# Editing a nanobody against an MGMT family protein

The target is an MGMT family protein from Neisseriales.

Target sequence: MVSAATIKEAVYLVVAAIPSGHVMTYGDIAAMAGWPGRARMVGQLLGSLPEDTQLPWWRVVNAGRTISRRGLTGHDDLQRLILVEEGVTFETNHKIPLRYFYRPASVG

Starting nanobody, numbered sequentially along its chain: QVQLQESGGGLVQPGGSLRLSCAASGDISKFHLLGWYRQSPGKQRELVATIRKGGSTNHVYSVKGRFTISRENAKNAWYLQMNSLKPEDTGVYYCHAGSPNVPDSWGQGTQVTVSS

Co-folded model of the target and the binder:
């Protein structure tokens, strides 16, 4: 039986590997961590991170290639600011171009 | 329900400085984000700077090197030091506080006008 701690560790390792200036979707992270179809779980795990975390939660975006619209205006604006500082350019429709999406190497 | 009140706005010449203060009615040490936004006439409100609970700060590119956000938990206040002001910095400045699972808190706004 896989524990919640094991799932959390797998998700965090995937997120930690996203390079500066790149992003992944919640769904891609879930799939890479071994849990395809579990994007909502990834969102919940990232939402529980401590305020002083070093984990790059800002590099995680929704399937529409936009920042989440969760009603936490300050967090959305901060995420956009950090990504711009890392070199991401948002399109006028607020989408992140595909060239910024990180695709880790496949495991055999 | 923390209430926020800005002060320190006013009229200043280009190149001048202002220091905005945000006073909170309660303990600010528990907020995840404290920030400053501004709204120029005819434009949407936009982020200027944030400071996180752990002390990390972020500033938009247009104000980097000129504006500095800081906080004083003991006084339940945070600040925006604005140096080398330009006419494009003109607008209403709002302080902002965010926590998980509650709506964001906003001040009423203070006018900053940079004009000769």
């Amino acid at each position: 039986m896989v524990s919640a701690a094991t799932i959390k560790e797998a998700v965090y390792l995937v997120v930690a590997a996203i390079p500066s200036g790149h992003v992944m979707t919640y769904g891609d992270i879930a799939a890479m961590a071994g849990w395809p179809g579990r994007a909502r779980m990834v969102g919940q795990l990232l939402g529980s991170l401590p305020e002083d975390t070093q984990l790059p939660w800002w590099r995680v975006v929704n399937a529409g290639r936009t920042i989440s619209r969760r009603g936490l205006t300050g967090h959305d604006d901060l995420q956009r600011l950090i990504l711009v500082e890392e070199g991401v350019t948002f399109e006028t429709n607020h989408k992140i171009p595909l060239r910024y999406f990180y695709r880790p190497a496949s495991v055999g | 329900q923390v209430q926020l009140q800005e002060s320190g706005g006013g009229l200043v010449q280009p190149g001048g400085s202002l220091r905005l203060s945000c006073a909170a009615s309660g303990d600010i040490s528990k907020f995840h984000l404290l920030g400053w936004y501004r709204q120029s006439p005819g434009k949407q409100r936009e982020l200027v700077a944030t400071i996180r609970k752990g002390g990390s700060t972020n500033h938009v590119y247009s104000v980097k090197g000129r504006f500095t956000i800081s906080r004083e938990n003991a006084k339940n206040a945070w600040y925006l030091q604005m140096n080398s002001l330009k006419p494009e910095d003109t607008g209403v400045y709002y302080c902002h506080a965010g926590s998980p699972n509650v709506p964001d808190s906003w001040g009423q706004g203070t006018q900053v006008t940079v004009s000769s």

Every structure and binding outcome here comes from prediction rather than measurement.

## 1. L33T and H96N

The model estimates that L33T with H96N greatly diminishes binding, so the start remains the working design. In CDR1, L33 lies against the target's G74, H75 and L78, while H96 in CDR3 only grazes G74. The variant cannot be reliably placed on the target. Lost hydrophobic contact at position 33 is a plausible cause, though neither edit is isolated.

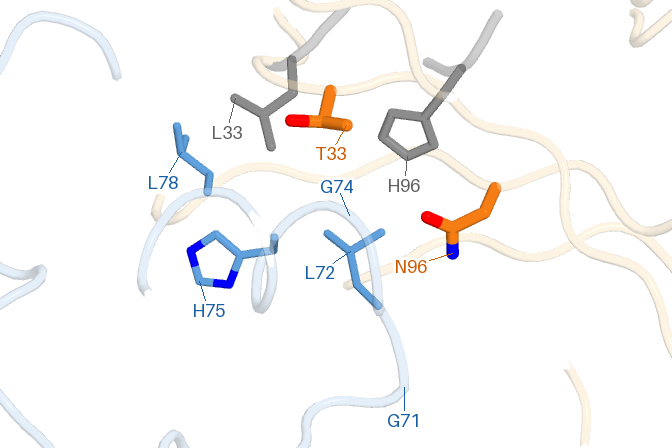
L33T and H96N near target G74, H75 and L78, with old side chains gray, new ones orange and target residues blue. Dashes in these pictures mark polar contacts in a single prediction; the text goes by what most predictions agree on, which may be fewer bonds.

## 2. L33E and D104P

With L33E and D104P, predicted affinity sinks far below the working design's. D104 in CDR3 hydrogen-bonds to the backbone of target T73 and G74, which a proline side chain cannot do. Glutamate at 33 would also bring charge beside the target's nonpolar L78. Either could matter, but no dependable complex emerges.

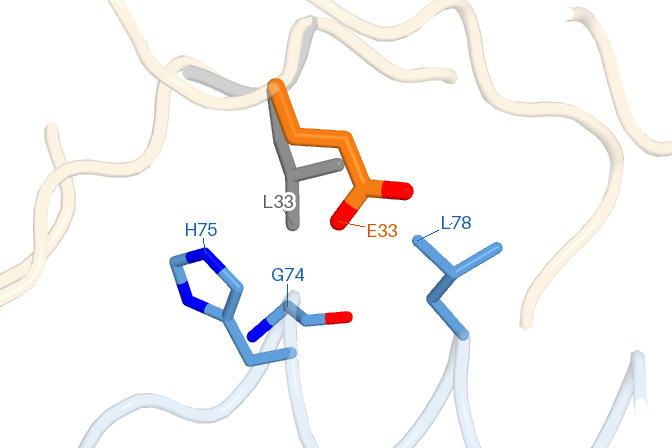
L33E near target G74, H75 and L78, overlaid on the earlier pose.

## 3. R52Y

The R52Y variant is predicted to bind far worse. R52 in CDR2 rests against target L78, and with tyrosine the nanobody's placement becomes uncertain. This single edit suggests that a rigid ring cannot replace arginine's flexible reach or charge.

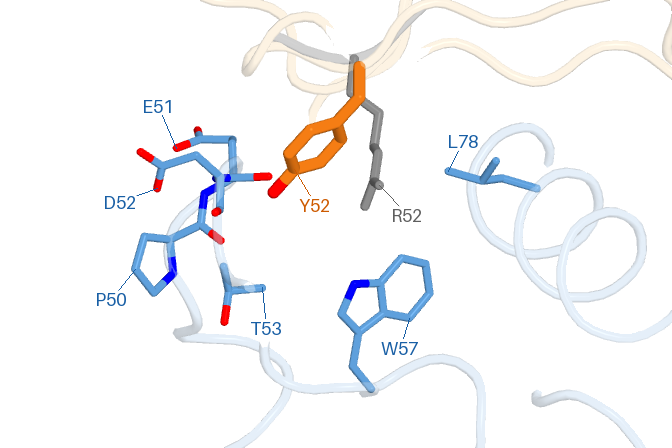
R52Y near target E51, T53, W57 and L78, overlaid on the earlier pose.

## 4. N58D and D104W

The model estimates that N58D with D104W sharply weakens binding. N58 in CDR2 touches target L78 and L81 and hydrogen-bonds to E85. The new contacts are unresolved, but aspartate might repel E85, and tryptophan might disrupt the backbone bonds made by binder D104.

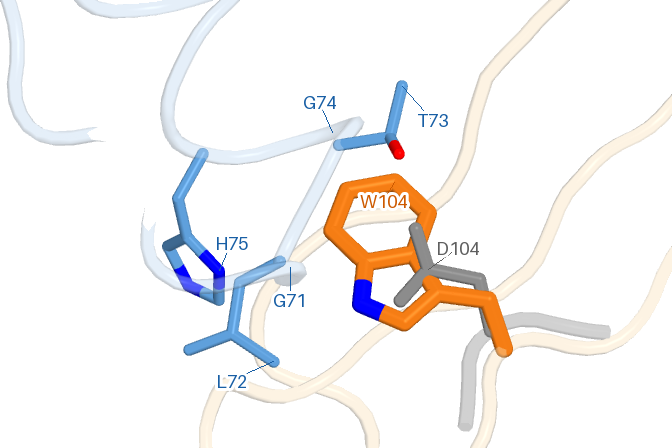
D104W near target T73 and G74, overlaid on the earlier pose.

## 5. L33V and T50G

With L33V and T50G, expected affinity falls well below the working design's. Binder L33 meets target L78, which T50 in CDR2 also brushes. Shortening both may leave that leucine poorly covered, although no trustworthy arrangement is available to show it.

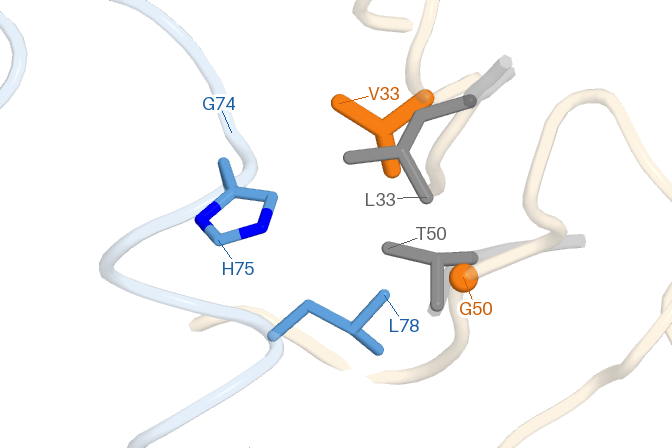
L33V and T50G near target G74, H75 and L78.

## 6. H32Y and N58T

For H32Y with N58T, the modelled interface binds much worse. H32 in CDR1 touches and hydrogen-bonds to target E51, while binder N58 bonds to target E85. Changing their reach could disturb both links, but the variant has no clear binding position.

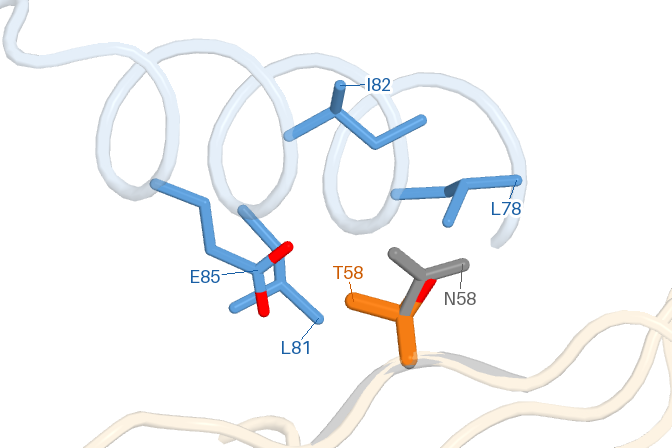
N58T near target L78, L81 and E85, overlaid on the earlier pose.

## 7. H32K and K53H

The model estimates that H32K with K53H leaves binding about the same, and neither is kept. In CDR2, H53 still touches target E51 but loses lysine's salt bridge. Binder K32 leaves E51 to meet target H75 and hydrogen-bond to the G47 backbone. These gains and losses may cancel.

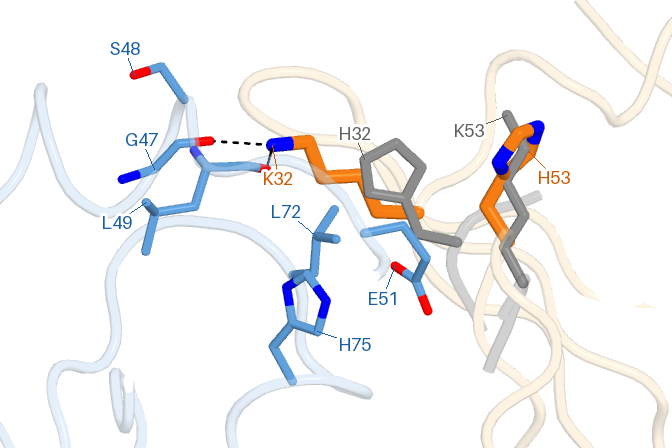
H32K and K53H near target G47, E51 and H75.

## 8. L33G, N58Y and D104R

With L33G, N58Y and D104R, predicted affinity drops below the working design's. Glycine removes the side chain that met target G74, H75 and L78, tyrosine adds bulk beside target E85, and arginine reverses the charge at 104. Without a reliable complex, their effects remain unclear.

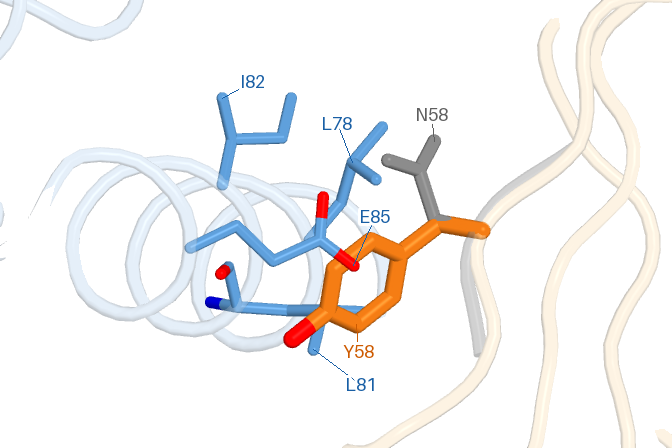
N58Y near target L78, L81, I82 and E85, overlaid on the earlier pose.

## 9. H32K, N58Y and D104L

The variant with H32K, N58Y and D104L is predicted to bind far worse, and its placement is uncertain. K32 is tolerated alongside H53 in variant 7, so suspicion leans toward the other edits. Leucine at 104 cannot reproduce aspartate's hydrogen bonds to the target backbone.

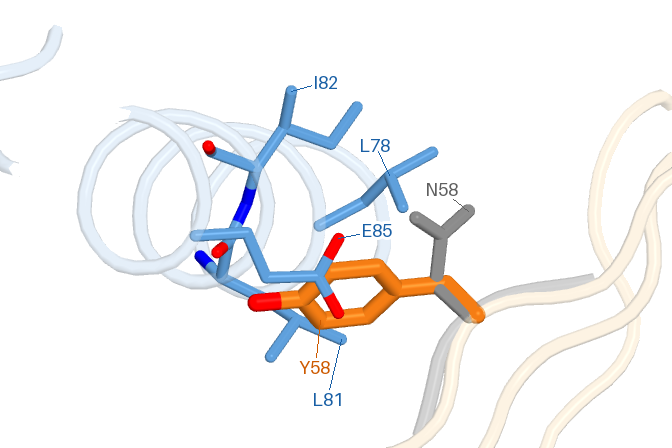
N58Y beside target L81, I82 and E85, overlaid on the earlier pose.

## 10. R52N and N58L

The model estimates that R52N with N58L severely reduces binding. Both original residues meet target L78. Asparagine lacks arginine's length and charge, and leucine cannot hydrogen-bond to target E85. Either loss might explain why no convincing complex forms.

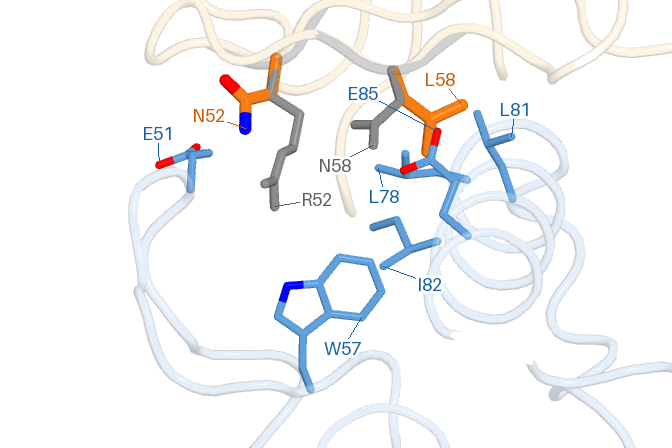
N58L and R52N near target E51, L78 and E85, overlaid on the earlier pose.

## 11. K53T, N58H and P100F

With K53T, N58H and P100F, predicted affinity rises, and this variant replaces the start as the working design. Binder H58 keeps asparagine's contacts with target L78, L81 and E85 and also reaches I82. In CDR3, P100 has no steady partner, whereas F100 lies against target E51 and H75.

Binder T53 gives up the salt bridge and only skims E51. The added packing may outweigh that loss, but no single edit can take the credit.

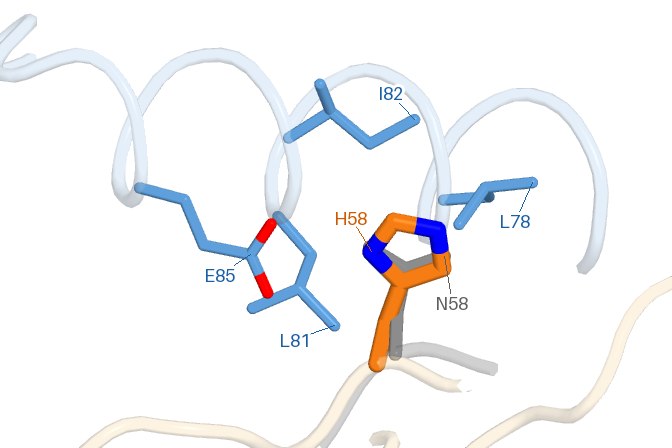
N58H near target L78, L81, I82 and E85.

## 12. L33N, T50V and H58Y

For L33N, T50V and H58Y together, the computed interface binds far worse. Binder N33 trades leucine's packing against target G74 and L78 for faint contact with E51 and L78. Binder Y58 retains its nonpolar partners but loses the hydrogen bond to target E85.

V50 sits more firmly against L78, and binder S99 and the F100 backbone gain hydrogen bonds to E51, apparently too little to compensate.

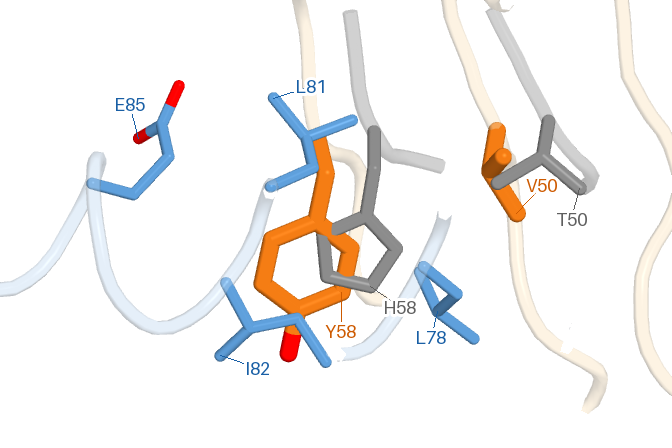
H58Y and T50V near target L78, L81, I82 and E85.

## 13. H58M

The model estimates that H58M diminishes binding, so histidine stays. Methionine touches target L81, I82 and E85 but loses the L78 contact and the E85 hydrogen bond. This helix seems to favor a side chain that combines packing with a polar group.

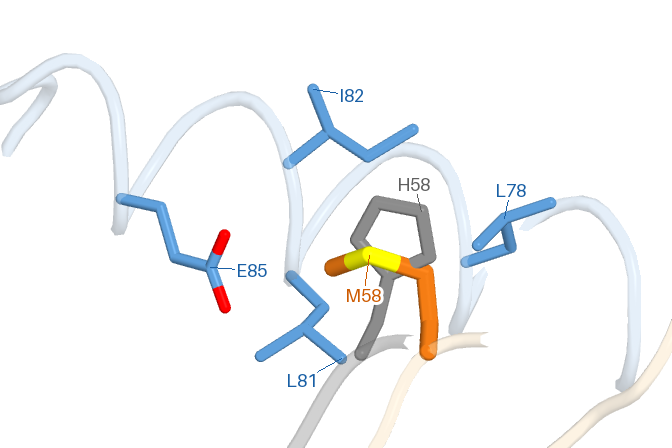
H58M near target L78, L81, I82 and E85.

## 14. T50D and F100L

With T50D and F100L, expected affinity sinks far below the working design's, and no reliable placement remains. Aspartate would put a charge near target L78, while leucine removes the ring lying against target E51 and H75. Either could be costly.

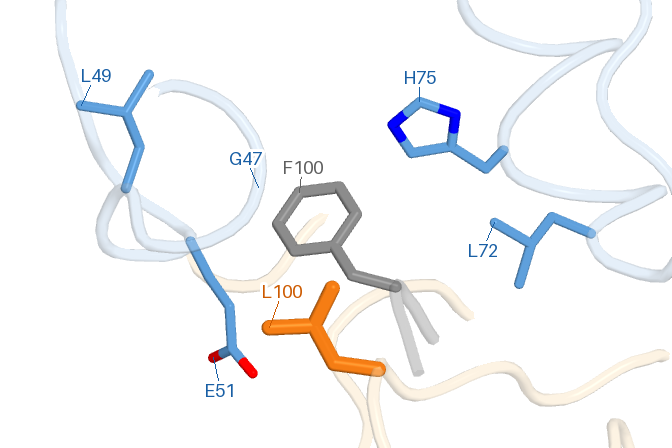
F100L near target E51 and H75, overlaid on the earlier pose.

## 15. H32G

The H32G variant is predicted to bind better and becomes the working design. Glycine surrenders most of histidine's contact with target E51, but gains appear elsewhere. Binder R52 hydrogen-bonds to the backbone of target T53, the binder's F100 backbone bonds to E51, and H58 settles against target E85. Removing the side chain may let neighboring loops seat more closely.

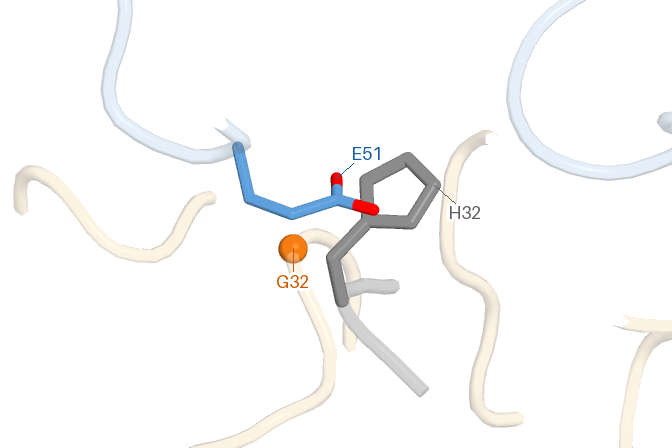
H32G beside target E51.

## 16. L33F and F100R

The model estimates that L33F with F100R boosts binding, and both are carried forward. Binder F33 covers the same target residues as leucine: G74, H75 and L78.

R100 keeps the contact with target H75 and its own backbone bond to E51. It adds a salt bridge to E51, packing against target L49 and W57, and hydrogen bonds to the target backbone at L46, L49 and P50. Arginine's branched, positive tip is well suited to backbone carbonyls beside an acid, though its contribution is not separated from that of F33.

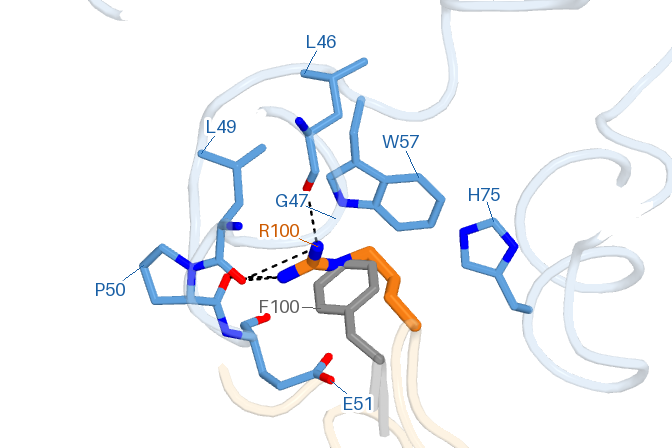
F100R near target L46, L49, P50, E51, W57 and H75.

## 17. R100K

With R100K, predicted affinity stays about level, and the working design keeps arginine. Lysine touches target G47 and H75 and retains the hydrogen bonds to L49 and E51. It loses the salt bridge, the bonds to L46 and P50, and the packing against L49 and W57.

Binder S99 also loses its bond to E51, while R52 gains one to that residue's backbone. Arginine's full network therefore seems dispensable when another long, positive side chain takes its place.

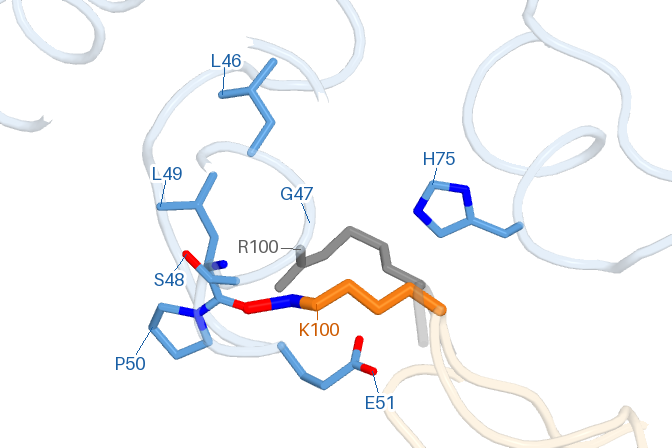
R100K near target G47, L49, E51 and H75.

## What this target wants from a binder

The best design is variant 16, which carries H32G, L33F, K53T, N58H and P100R. It is predicted to bind far better than the start, with a confidently modelled interface.

Final sequence: QVQLQESGGGLVQPGGSLRLSCAASGDISKFGFLGWYRQSPGKQRELVATIRTGGSTHHVYSVKGRFTISRENAKNAWYLQMNSLKPEDTGVYYCHAGSRNVPDSWGQGTQVTVSS

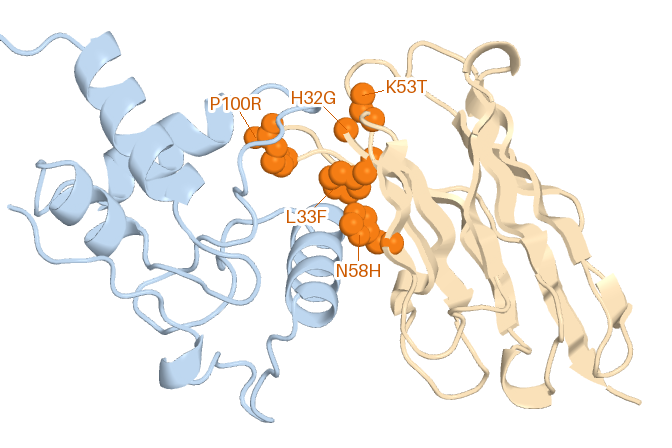
The final complex, with the target pale blue, the binder pale orange and side chains that differ from the start as orange spheres.

Along the target's helix from G74 to E85, the predictions favor nonpolar cover edged with hydrogen bonds. Binder position 33 suits leucine or phenylalanine, and position 58 suits histidine, which spans target L78, L81 and I82 while bonding to E85. They also favor keeping binder R52 against L78 and, less certainly, D104 against the target's G74 backbone. The nanobody's framework residues Y37, L47 and V60 cover target D77 and L81, but are untested.

At the target's loop around E51, the predictions favor arginine or lysine at binder position 100 and glycine at 32. A salt bridge from binder position 53 appears unnecessary.

They disfavor tyrosine at binder position 52 and methionine at 58. Combined edits also caution against small or polar residues at 33, aspartate at 50 or 58, tyrosine at 58, and replacing D104.